# Minibinder variants against septicolysin

The target was septicolysin from Poribacteria bacterium.

Target sequence: MIVKLAEALILRADCQKRIQQLETRLINNAMVQDRETPAEDPSQLRLELEDISEQLLLLIKRINKTNSLSQVDEDLTFSDALANRDILHLKYGIYRDLAQAATVTQTRHSKSEVKFNSTVDVKEIQELASRLAQEHRQLDARIQEANWRVELLE

Starting binder: SRVERMRRELEREMRELGRRIKYYLRSGEPIPIEELLEQMGEIIRNFYAFLEAADEAGVPEEDLEDVKEQLEMLERAAARLFRAAREQ

Predicted starting complex, target first:
């Protein structure tokens, strides 16, 4: 009996991993030498795959329902919080990479007569990336804490 | 340092829960799922508190990968435990 959202999320990841492993096992046992049997019975592997796939499907449906209806905070659903977190992470990555790309550094492949200059205020961009990283961690911490508090809906 | 003390305490908590999970998986005793879920939830809170302190102290992201990997391994063990509890 699954009680918490966090439990369901962990089981979903486990199901996904087990399915990935089953795919490999099925392919490895798809053919054998004449008059031999495969190391693992493909019929049994298929039954296991169908069982785990059904479990995964039910988990996905309940998790999606919970994310849509339950709240991380009094005014923020899991769906909205997850979207906010994703965008924070996306922006962080972009500004981190921009700051690194705009930083004047020595390179073995630079031509001696070609100079490069930053087009942005690198310090400002680094500070922005730092704030985005902090916001992402804080929101992620709140989401994770809520995952362990909030019950999985039917 | 404060960050290093937090890391050691977190790693101790993760090892303790890991040992409890292994025990229940092997013993066949009834799994105290609510207690173990509370313990896991506390570890998660402490993990994010540690990440915040590490960021404030300027710890490089690469130095945090081992702790993150330990948590991932614990979550995989927890998945096995959750499956076993459902079969009881």
């Amino acid at each position: 009996m699954i009680v918490k959202l966090a439990e369901a999320l962990i089981l979903r990841a486990d199901c996904q991993k087990r399915i990935q492993q089953l795919e490999t096992r099925l392919i490895n046992n798809a053919m054998v030498q004449d008059r031999e049997t495969p190391a693992e019975d493909p019929s049994q592997l298929r039954l296991e795959l169908e069982d785990i796939s059904e479990q995964l499907l039910l988990l996905i449906k309940r998790i999606n329902k919970t994310n849509s209806l339950s709240q991380v905070d009094e005014d923020l659903t899991f769906s909205d919080a997850l979207a906010n977190r994703d965008i924070l992470h996306l922006k962080y990555g972009i500004y981190r990479d921009l700051a690194q790309a705009a930083t004047v550094t020595q390179t073995r492949h630079s031509k001696s007569e070609v100079k490069f200059n930053s087009t942005v205020d690198v310090k400002e961009i680094q500070e922005l990336a730092s704030r985005l990283a902090q916001e992402h961690r804080q929101l992620d911490a709140r989401i994770q804490e809520a995952n362990w508090r909030v019950e999985l809906l039917e | 340092s404060r960050v290093e003390r937090m890391r050691r305490e977190l790693e101790r908590e993760m090892r303790e829960l890991g040992r409890r999970i292994k025990y229940y998986l092997r013993s066949g005793e009834p799994i105290p799922i609510e207690e173990l879920l509370e313990q896991m939830g506390e570890i998660i809170r402490n993990f994010y508190a540690f990440l915040e302190a590490a960021d404030e102290a300027g710890v490089p992201e690469e130095d945090l990968e081992d702790v993150k990997e330990q948590l991932e391994m614990l979550e995989r063990a927890a998945a096995r435990l959750f499956r076993a509890a459902r079969e009881q």

All structures, and every gain, loss or lack of change described here, were computed rather than measured.

## Met40Leu + Tyr48Phe + Asp55Pro

Relative to the parent sequence, initially the starting binder, Met40Leu + Tyr48Phe + Asp55Pro greatly weakened the predicted association and was dropped. No reliable complex emerged. On the binder's second helix, Met40 had rested against target Trp148, Tyr48 had hydrogen-bonded to target Asp140, and Asp55 had formed a salt bridge with target Arg137. Phenylalanine lacks the hydroxyl, while proline removes the charge and may have distorted the helix.

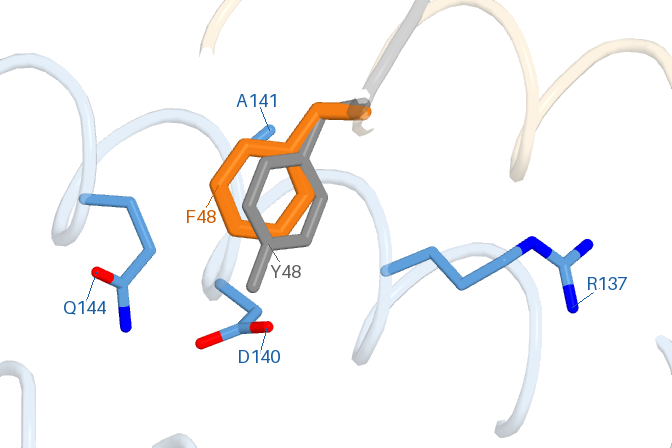
Tyr48Phe overlaid on the parent pose near target Arg137, Asp140, Ala141 and Gln144, with the old side chain gray, the new one orange and target residues blue. The close-ups each come from a single predicted structure, whose polar contacts are dashed; the text counts only contacts that most of the models share.

## Arg26Glu + Gly41Leu + Glu65Phe

Under Arg26Glu + Gly41Leu + Glu65Phe, predicted affinity fell sharply, and the parent was kept. The variant could not be placed with confidence. Binder Arg26 and Glu65 had made no consistent target contact, but Gly41, in the second helix, had grazed target Trp148. Leucine may have been too bulky so near that ring.

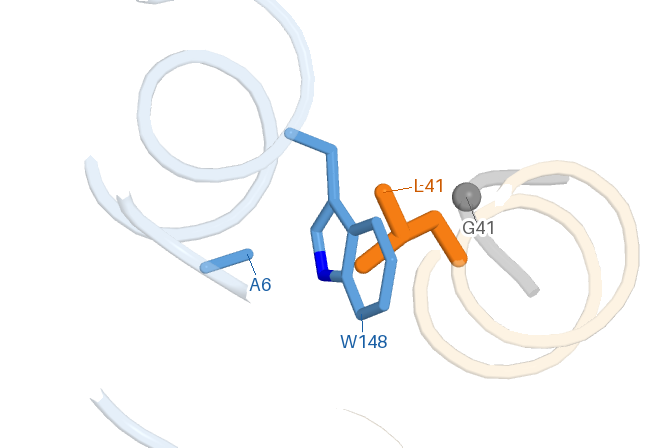
Gly41Leu overlaid on the parent pose beside target Ala6 and Trp148.

## Asp55Thr + Glu75Asp + Phe82Tyr

The Asp55Thr + Glu75Asp + Phe82Tyr variant performed far worse than the parent sequence in prediction and was discarded, with no dependable pose. Binder Asp55 had paired with target Arg137. On the third helix, Glu75 had brushed target Ile10, and Phe82 had lain against target Glu7, Ile10 and Leu11. A tyrosine hydroxyl may have suited that partly hydrophobic patch poorly.

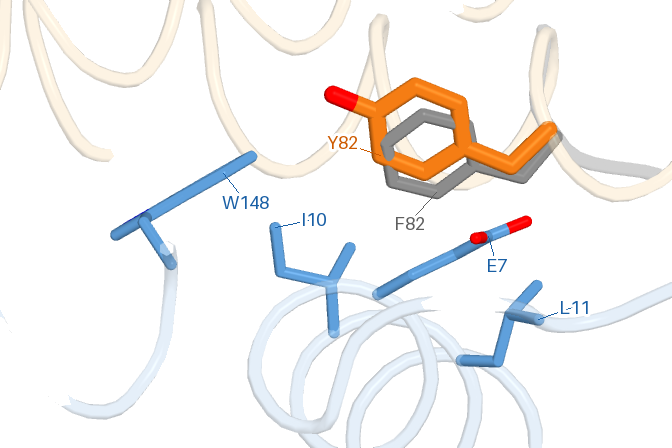
Phe82Tyr overlaid on the parent pose among target Glu7, Ile10, Leu11 and Trp148.

## Leu37Val + Gly41Ile + Phe82His

The Leu37Val + Gly41Ile + Phe82His form was predicted to bind much less well than the parent sequence, which stayed. Its placement was uncertain. Valine shortened binder Leu37, which had leaned on target Trp148, while isoleucine added bulk at position 41 near the same ring. Histidine brought polarity to the binder's contact with target Ile10 and Leu11. Any of these could have contributed.

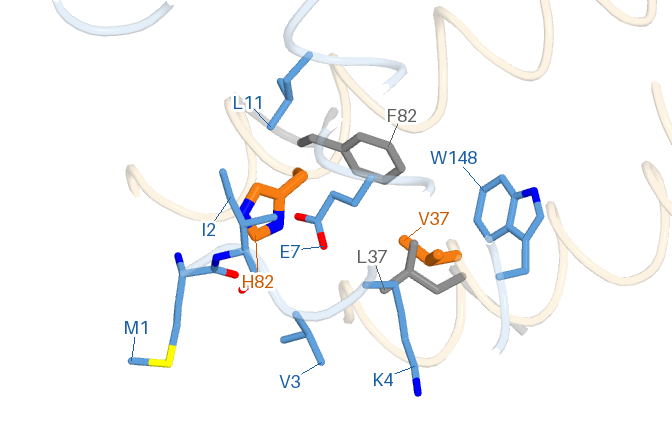
Phe82His and Leu37Val overlaid on the parent pose near target Lys4, Glu7, Leu11 and Trp148.

## Glu52Gln + Glu75Ala + Ala79Gly

Relative to the parent sequence, Glu52Gln + Glu75Ala + Ala79Gly weakened the modelled association substantially and was not retained. No credible complex formed. Binder Glu52 and Glu75 had only skimmed target Gln138 and Ile10, respectively, whereas Ala79 had sat against target Asp14. Glycine removes that methyl group and may also have loosened the third helix.

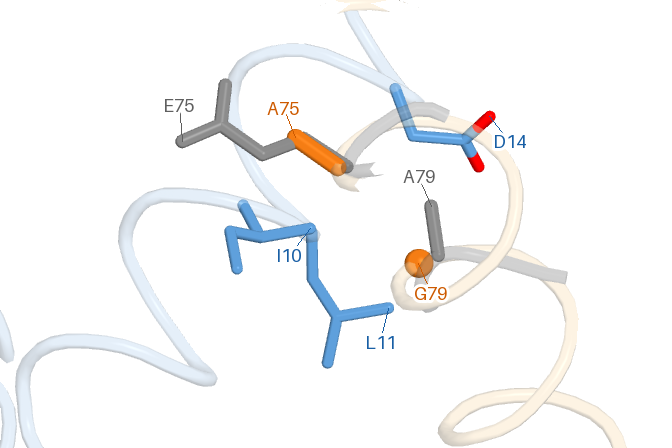
Ala79Gly and Glu75Ala overlaid on the parent pose opposite target Ile10, Leu11 and Asp14.

## Met40Arg + Arg76Leu + Arg83Glu

Under Met40Arg + Arg76Leu + Arg83Glu, computed affinity dropped steeply, so the parent stood. The pose was unresolved. Leucine removed the binder's positive charge near target Lys17, in principle a benefit. However, binder Arg83 had formed a salt bridge with target Asp14, which glutamate would be expected to repel, and Met40Arg put a charge where methionine had covered target Trp148.

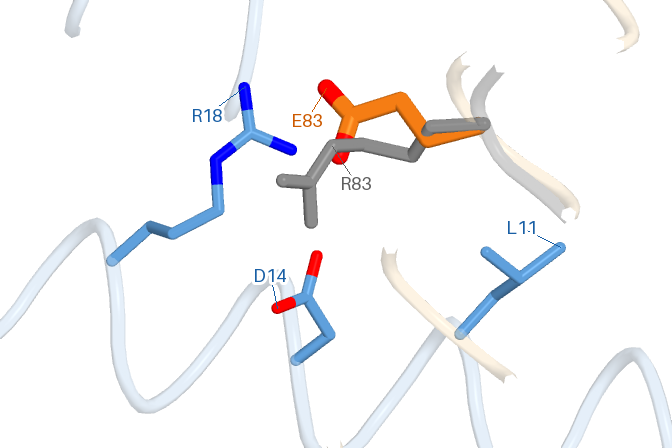
Arg83Glu overlaid on the parent pose near target Leu11, Asp14 and Arg18.

## Arg26Glu + Gly41Ser + Glu52Arg

The Arg26Glu + Gly41Ser + Glu52Arg variant performed far better than the parent sequence in prediction and became the new parent. Binder Ser41 hydrogen-bonded to the backbone of target Trp148, which glycine had merely grazed; serine offers a hydroxyl with little bulk. Binder Arg52 lay along target Ala141 and Arg142, despite the latter's like charge, and made a backbone hydrogen bond with target Gln138. Binder Glu26 had no consistent target contact.

The pose shifted, and binder Arg45 gained packing and a hydrogen bond with target Trp148, though it also neared target Lys4. Binder Met40 left Trp148, Tyr48 lost its bond to target Asp140, and Arg76 moved away from the like-charged target Lys17. Ser41 and Arg52 were the likelier contributors, but neither was tested alone.

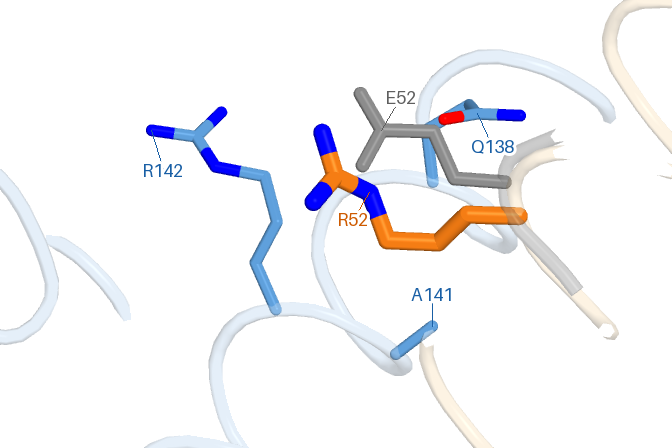
Glu52Arg beside target Gln138, Ala141 and Arg142, with the old binder overlaid on the new pose.

## Ser41Arg + Arg52Glu + Phe82Gln

The Ser41Arg + Arg52Glu + Phe82Gln form was predicted to bind far less well than the parent sequence and was set aside, lacking a trustworthy pose. It replaced the binder's small hydrogen-bonding partner for target Trp148 and the arginine that had stretched along target Ala141 and Arg142. Polar glutamine was probably also a poor substitute for binder Phe82 against target Met1, Glu7 and Leu11.

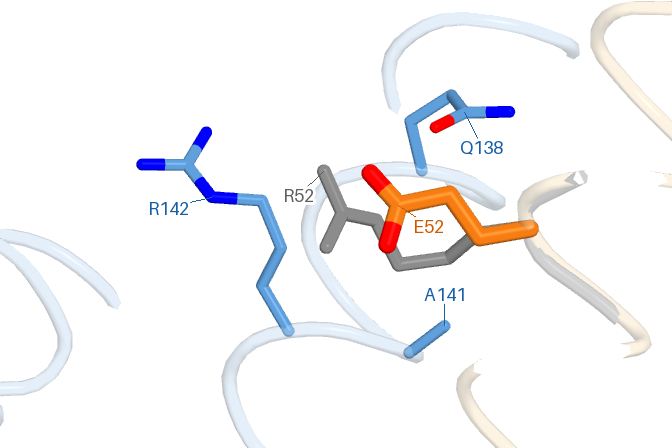
Arg52Glu overlaid on the parent pose near target Gln138, Ala141 and Arg142.

## Ala49Arg + Lys68Arg + Phe82Val

Relative to the parent sequence, Ala49Arg + Lys68Arg + Phe82Val strengthened the predicted association and was carried forward as the new parent. Binder Arg49 reached target Glu145 and formed a salt bridge where alanine had made no lasting contact. Binder Arg68, previously out of contact, just brushed target Arg137. Binder Val82 kept target Glu7 and Leu11 and exchanged Met1 for Ile10, suggesting that a small hydrophobic side chain sufficed. Binder Arg83 lost its salt bridge with target Asp14. Individual contributions were not separated.

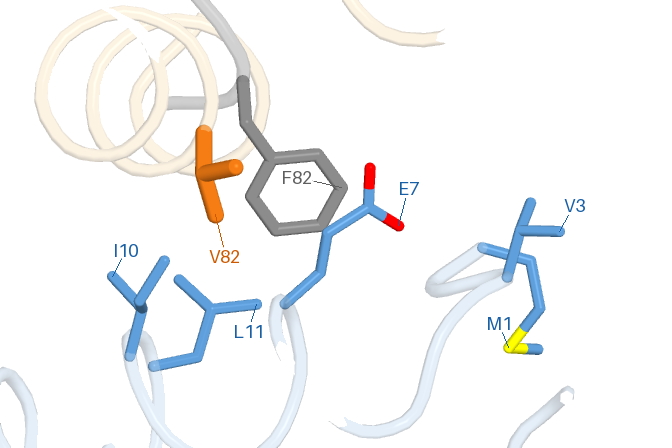
Phe82Val among target Met1, Val3, Glu7, Ile10 and Leu11.

## Glu61Val + Glu75Ala + Ala78Leu

Under Glu61Val + Glu75Ala + Ala78Leu, predicted affinity declined sharply, and the parent was retained. No pose was convincing. Valine could not keep binder Glu61's salt bridge with target Arg137. Binder Ala78 had fitted against target Trp148, which Glu75 had touched lightly, so leucine may have crowded the ring.

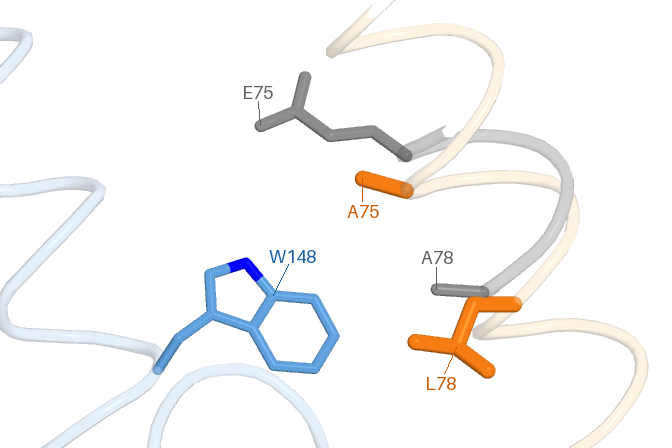
Ala78Leu and Glu75Ala beside target Trp148.

## Tyr48Phe + Arg52Lys + Glu56Ala

The Tyr48Phe + Arg52Lys + Glu56Ala variant performed much worse than the parent sequence in the model and was dropped. Binder residue 48 slid from target Gln144 and Glu145 toward Gln138 and Arg142. Binder Lys52 kept only a slight contact with target Gln138, and Ala56 lost glutamate's faint contacts. In the shifted pose, binder Leu37 and Met40 met target Trp148, but Ser41 and Arg45 lost their hydrogen bonds to it. Positive charge at position 52 was apparently not enough to hold the arrangement.

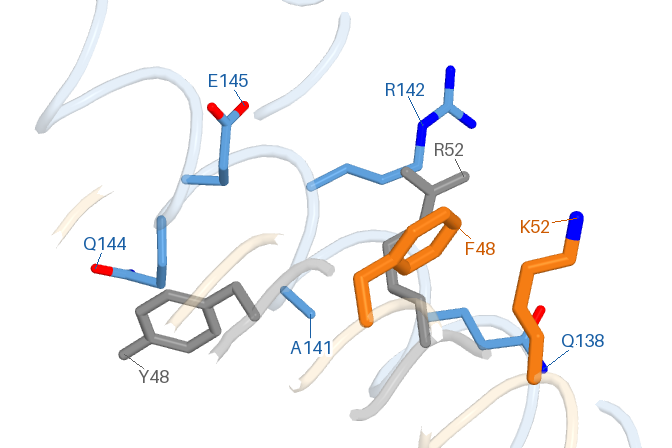
Tyr48Phe and Arg52Lys along target Gln138, Ala141, Arg142, Gln144 and Glu145.

## Arg45Lys + Glu56Lys + Glu87Lys

The Arg45Lys + Glu56Lys + Glu87Lys form was expected to bind much more weakly than the parent sequence and was not kept. Its position was indeterminate. Binder Arg45 had lain against target Glu145, Trp148 and Arg149 and hydrogen-bonded to the Trp148 backbone; lysine lacks the broad guanidinium group that probably supported this. Binder Glu56 and Glu87 had made little or no contact, though reversing their charges could also have mattered.

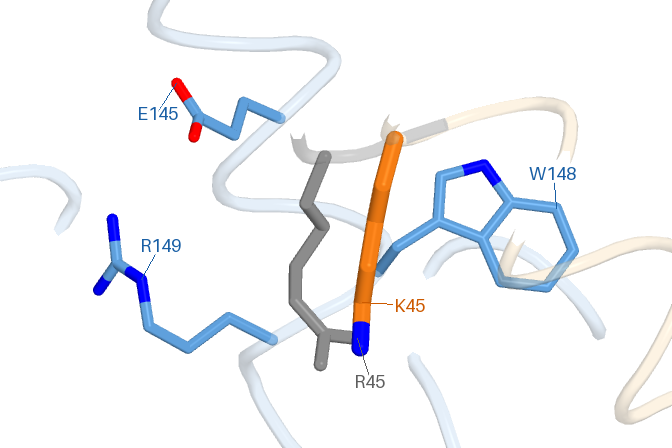
Arg45Lys near target Glu145, Trp148 and Arg149.

## Glu38Lys + Asp55Thr + Glu61Asp

Relative to the parent sequence, Glu38Lys + Asp55Thr + Glu61Asp left the predicted association about the same, and the parent stayed. Binder Thr55 gave up the salt bridge with target Arg137 and hydrogen bond to target Gln138, resting instead against Gln134 and Gln138. Binder Asp61 still paired with Arg137, perhaps making that loss tolerable; this pairing had been absent from the parent in which Asp55Thr was first tried. Binder Lys38 lost a marginal contact with target Lys4. Binder Arg45 traded its bond to target Trp148 for a salt bridge with target Glu145, close to Arg149.

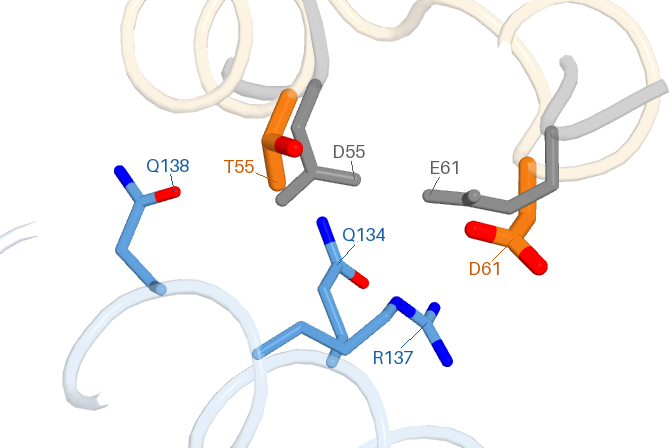
Asp55Thr and Glu61Asp near target Gln134, Arg137 and Gln138.

## Leu37Arg + Glu56Ile + Arg86Glu

Under Leu37Arg + Glu56Ile + Arg86Glu, modelled affinity fell greatly, leaving the parent in place. No reliable pose was found. Binder Arg86, on the third helix, had lain against target Leu11, which the shorter glutamate might cover less well. Binder Leu37 had only grazed target Glu7, and Glu56 target Gln134 and Gln138, so the contacts did not readily explain so large a loss.

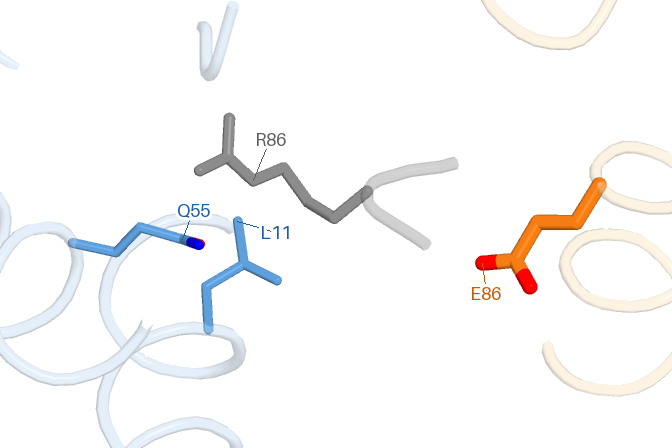
Arg86Glu overlaid on the parent pose near target Leu11 and Gln55.

## Ile44Lys + Tyr48Val + Arg52Ser

The Ile44Lys + Tyr48Val + Arg52Ser variant performed far worse than the parent sequence in prediction and was discarded. It adopted a different pose. Binder residue 44 moved from target Trp148 to Ile10, residue 48 left target Ala141, Gln144 and Glu145 for Ile10 and Leu11, and Ser52 had no consistent contact. Charging one side chain and shrinking the others probably removed the surface that located the second helix.

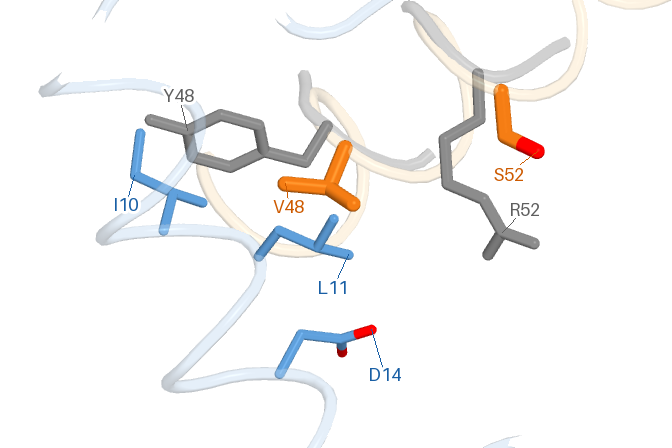
Tyr48Val and Arg52Ser with target Ile10, Leu11 and Asp14, the old binder overlaid on the new pose.

## Ser41Arg + Arg49Ala + Asp55Glu

The Ser41Arg + Arg49Ala + Asp55Glu form was computed to bind much less well than the parent sequence, which was kept. Binder Arg41 only skimmed target Trp148, without serine's hydrogen bond, and Ala49 lost the salt bridge with target Glu145. Binder Glu55 still paired with target Arg137 but no longer bonded to Gln138. The pose shifted, bringing binder Met40 onto target Trp148 and pulling Arg45 off it, again suggesting little room at position 41.

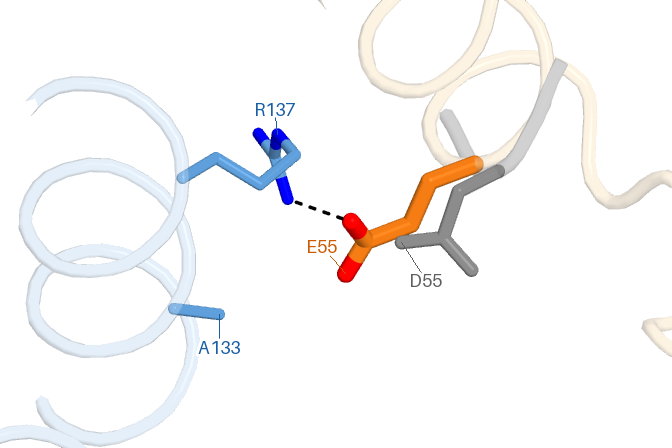
Asp55Glu near target Ala133 and Arg137, with the old binder overlaid on the new pose.

## Arg49Ala + Arg52Glu + Arg83Gln

Relative to the parent sequence, Arg49Ala + Arg52Glu + Arg83Gln greatly weakened the predicted association and was dropped. Binder Ala49 again lost target Glu145, and Gln83 left target Asp14 to brush Glu7. Binder Glu52 abandoned target Ala141 and Arg142 for a hydrogen bond with Gln134 and a salt bridge with Arg137. Those bonds apparently did not compensate, as binder Ser41 and Arg45 both lost their hydrogen bonds to target Trp148.

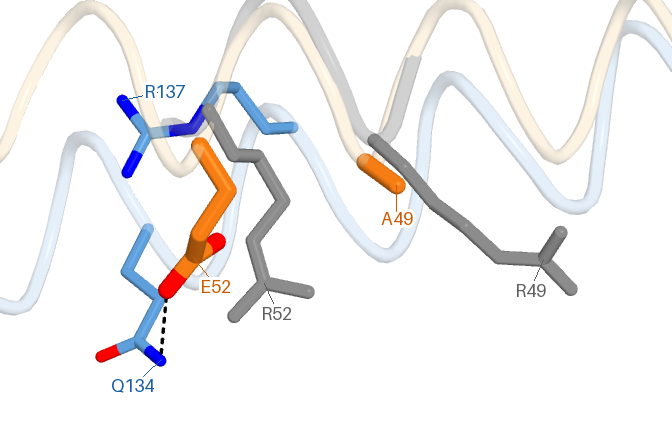
Arg52Glu and Arg49Ala with target Gln134 and Arg137, the old binder overlaid on the new pose.

## Final design and target preferences

The best design carried Arg26Glu + Gly41Ser + Ala49Arg + Glu52Arg + Lys68Arg + Phe82Val. It was predicted to bind far better than the starting binder, with a confidently modelled interface.

Final binder: SRVERMRRELEREMRELGRRIKYYLESGEPIPIEELLEQMSEIIRNFYRFLRAADEAGVPEEDLEDVREQLEMLERAAARLVRAAREQ

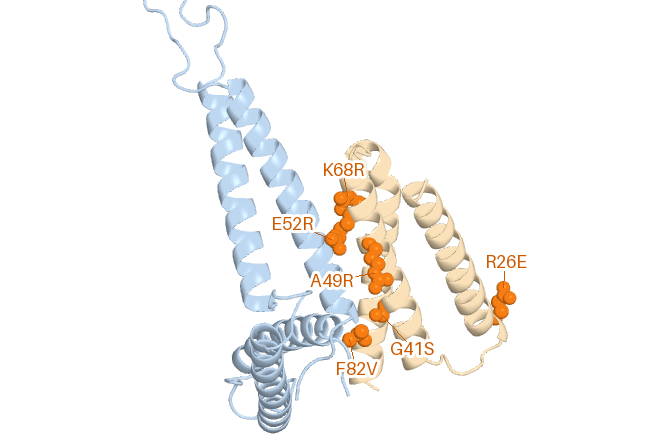
The final complex, with the target pale blue, the binder pale orange and side chains that differ from the start as orange spheres.

Because replacements were always combined, preferences at single positions remained inferences. Around target Trp148, the predictions favored a small hydrogen-bonding serine at binder position 41, arginine at 45, hydrophobic isoleucine at 44 and compact alanine at 78. Along target Gln138 to Glu145, they favored tyrosine at binder position 48, arginine at 49 to pair with Glu145, and arginine at 52 for its extended contact.

Target Arg137 was best served by a nearby acid, supplied by binder Asp55 and Glu61, although Thr55 was tolerated alongside Asp61. Against target Glu7, Ile10, Leu11 and Asp14, the predictions favored a nonpolar residue such as valine at binder position 82, flanked by Ala79, Arg83 and Arg86.

They disfavored variants with bulk at binder positions 41 or 78, polar groups at 82, lysine in place of Arg45 or Arg52, any tested replacement of Tyr48, or proline or glycine introduced into the contacting helices.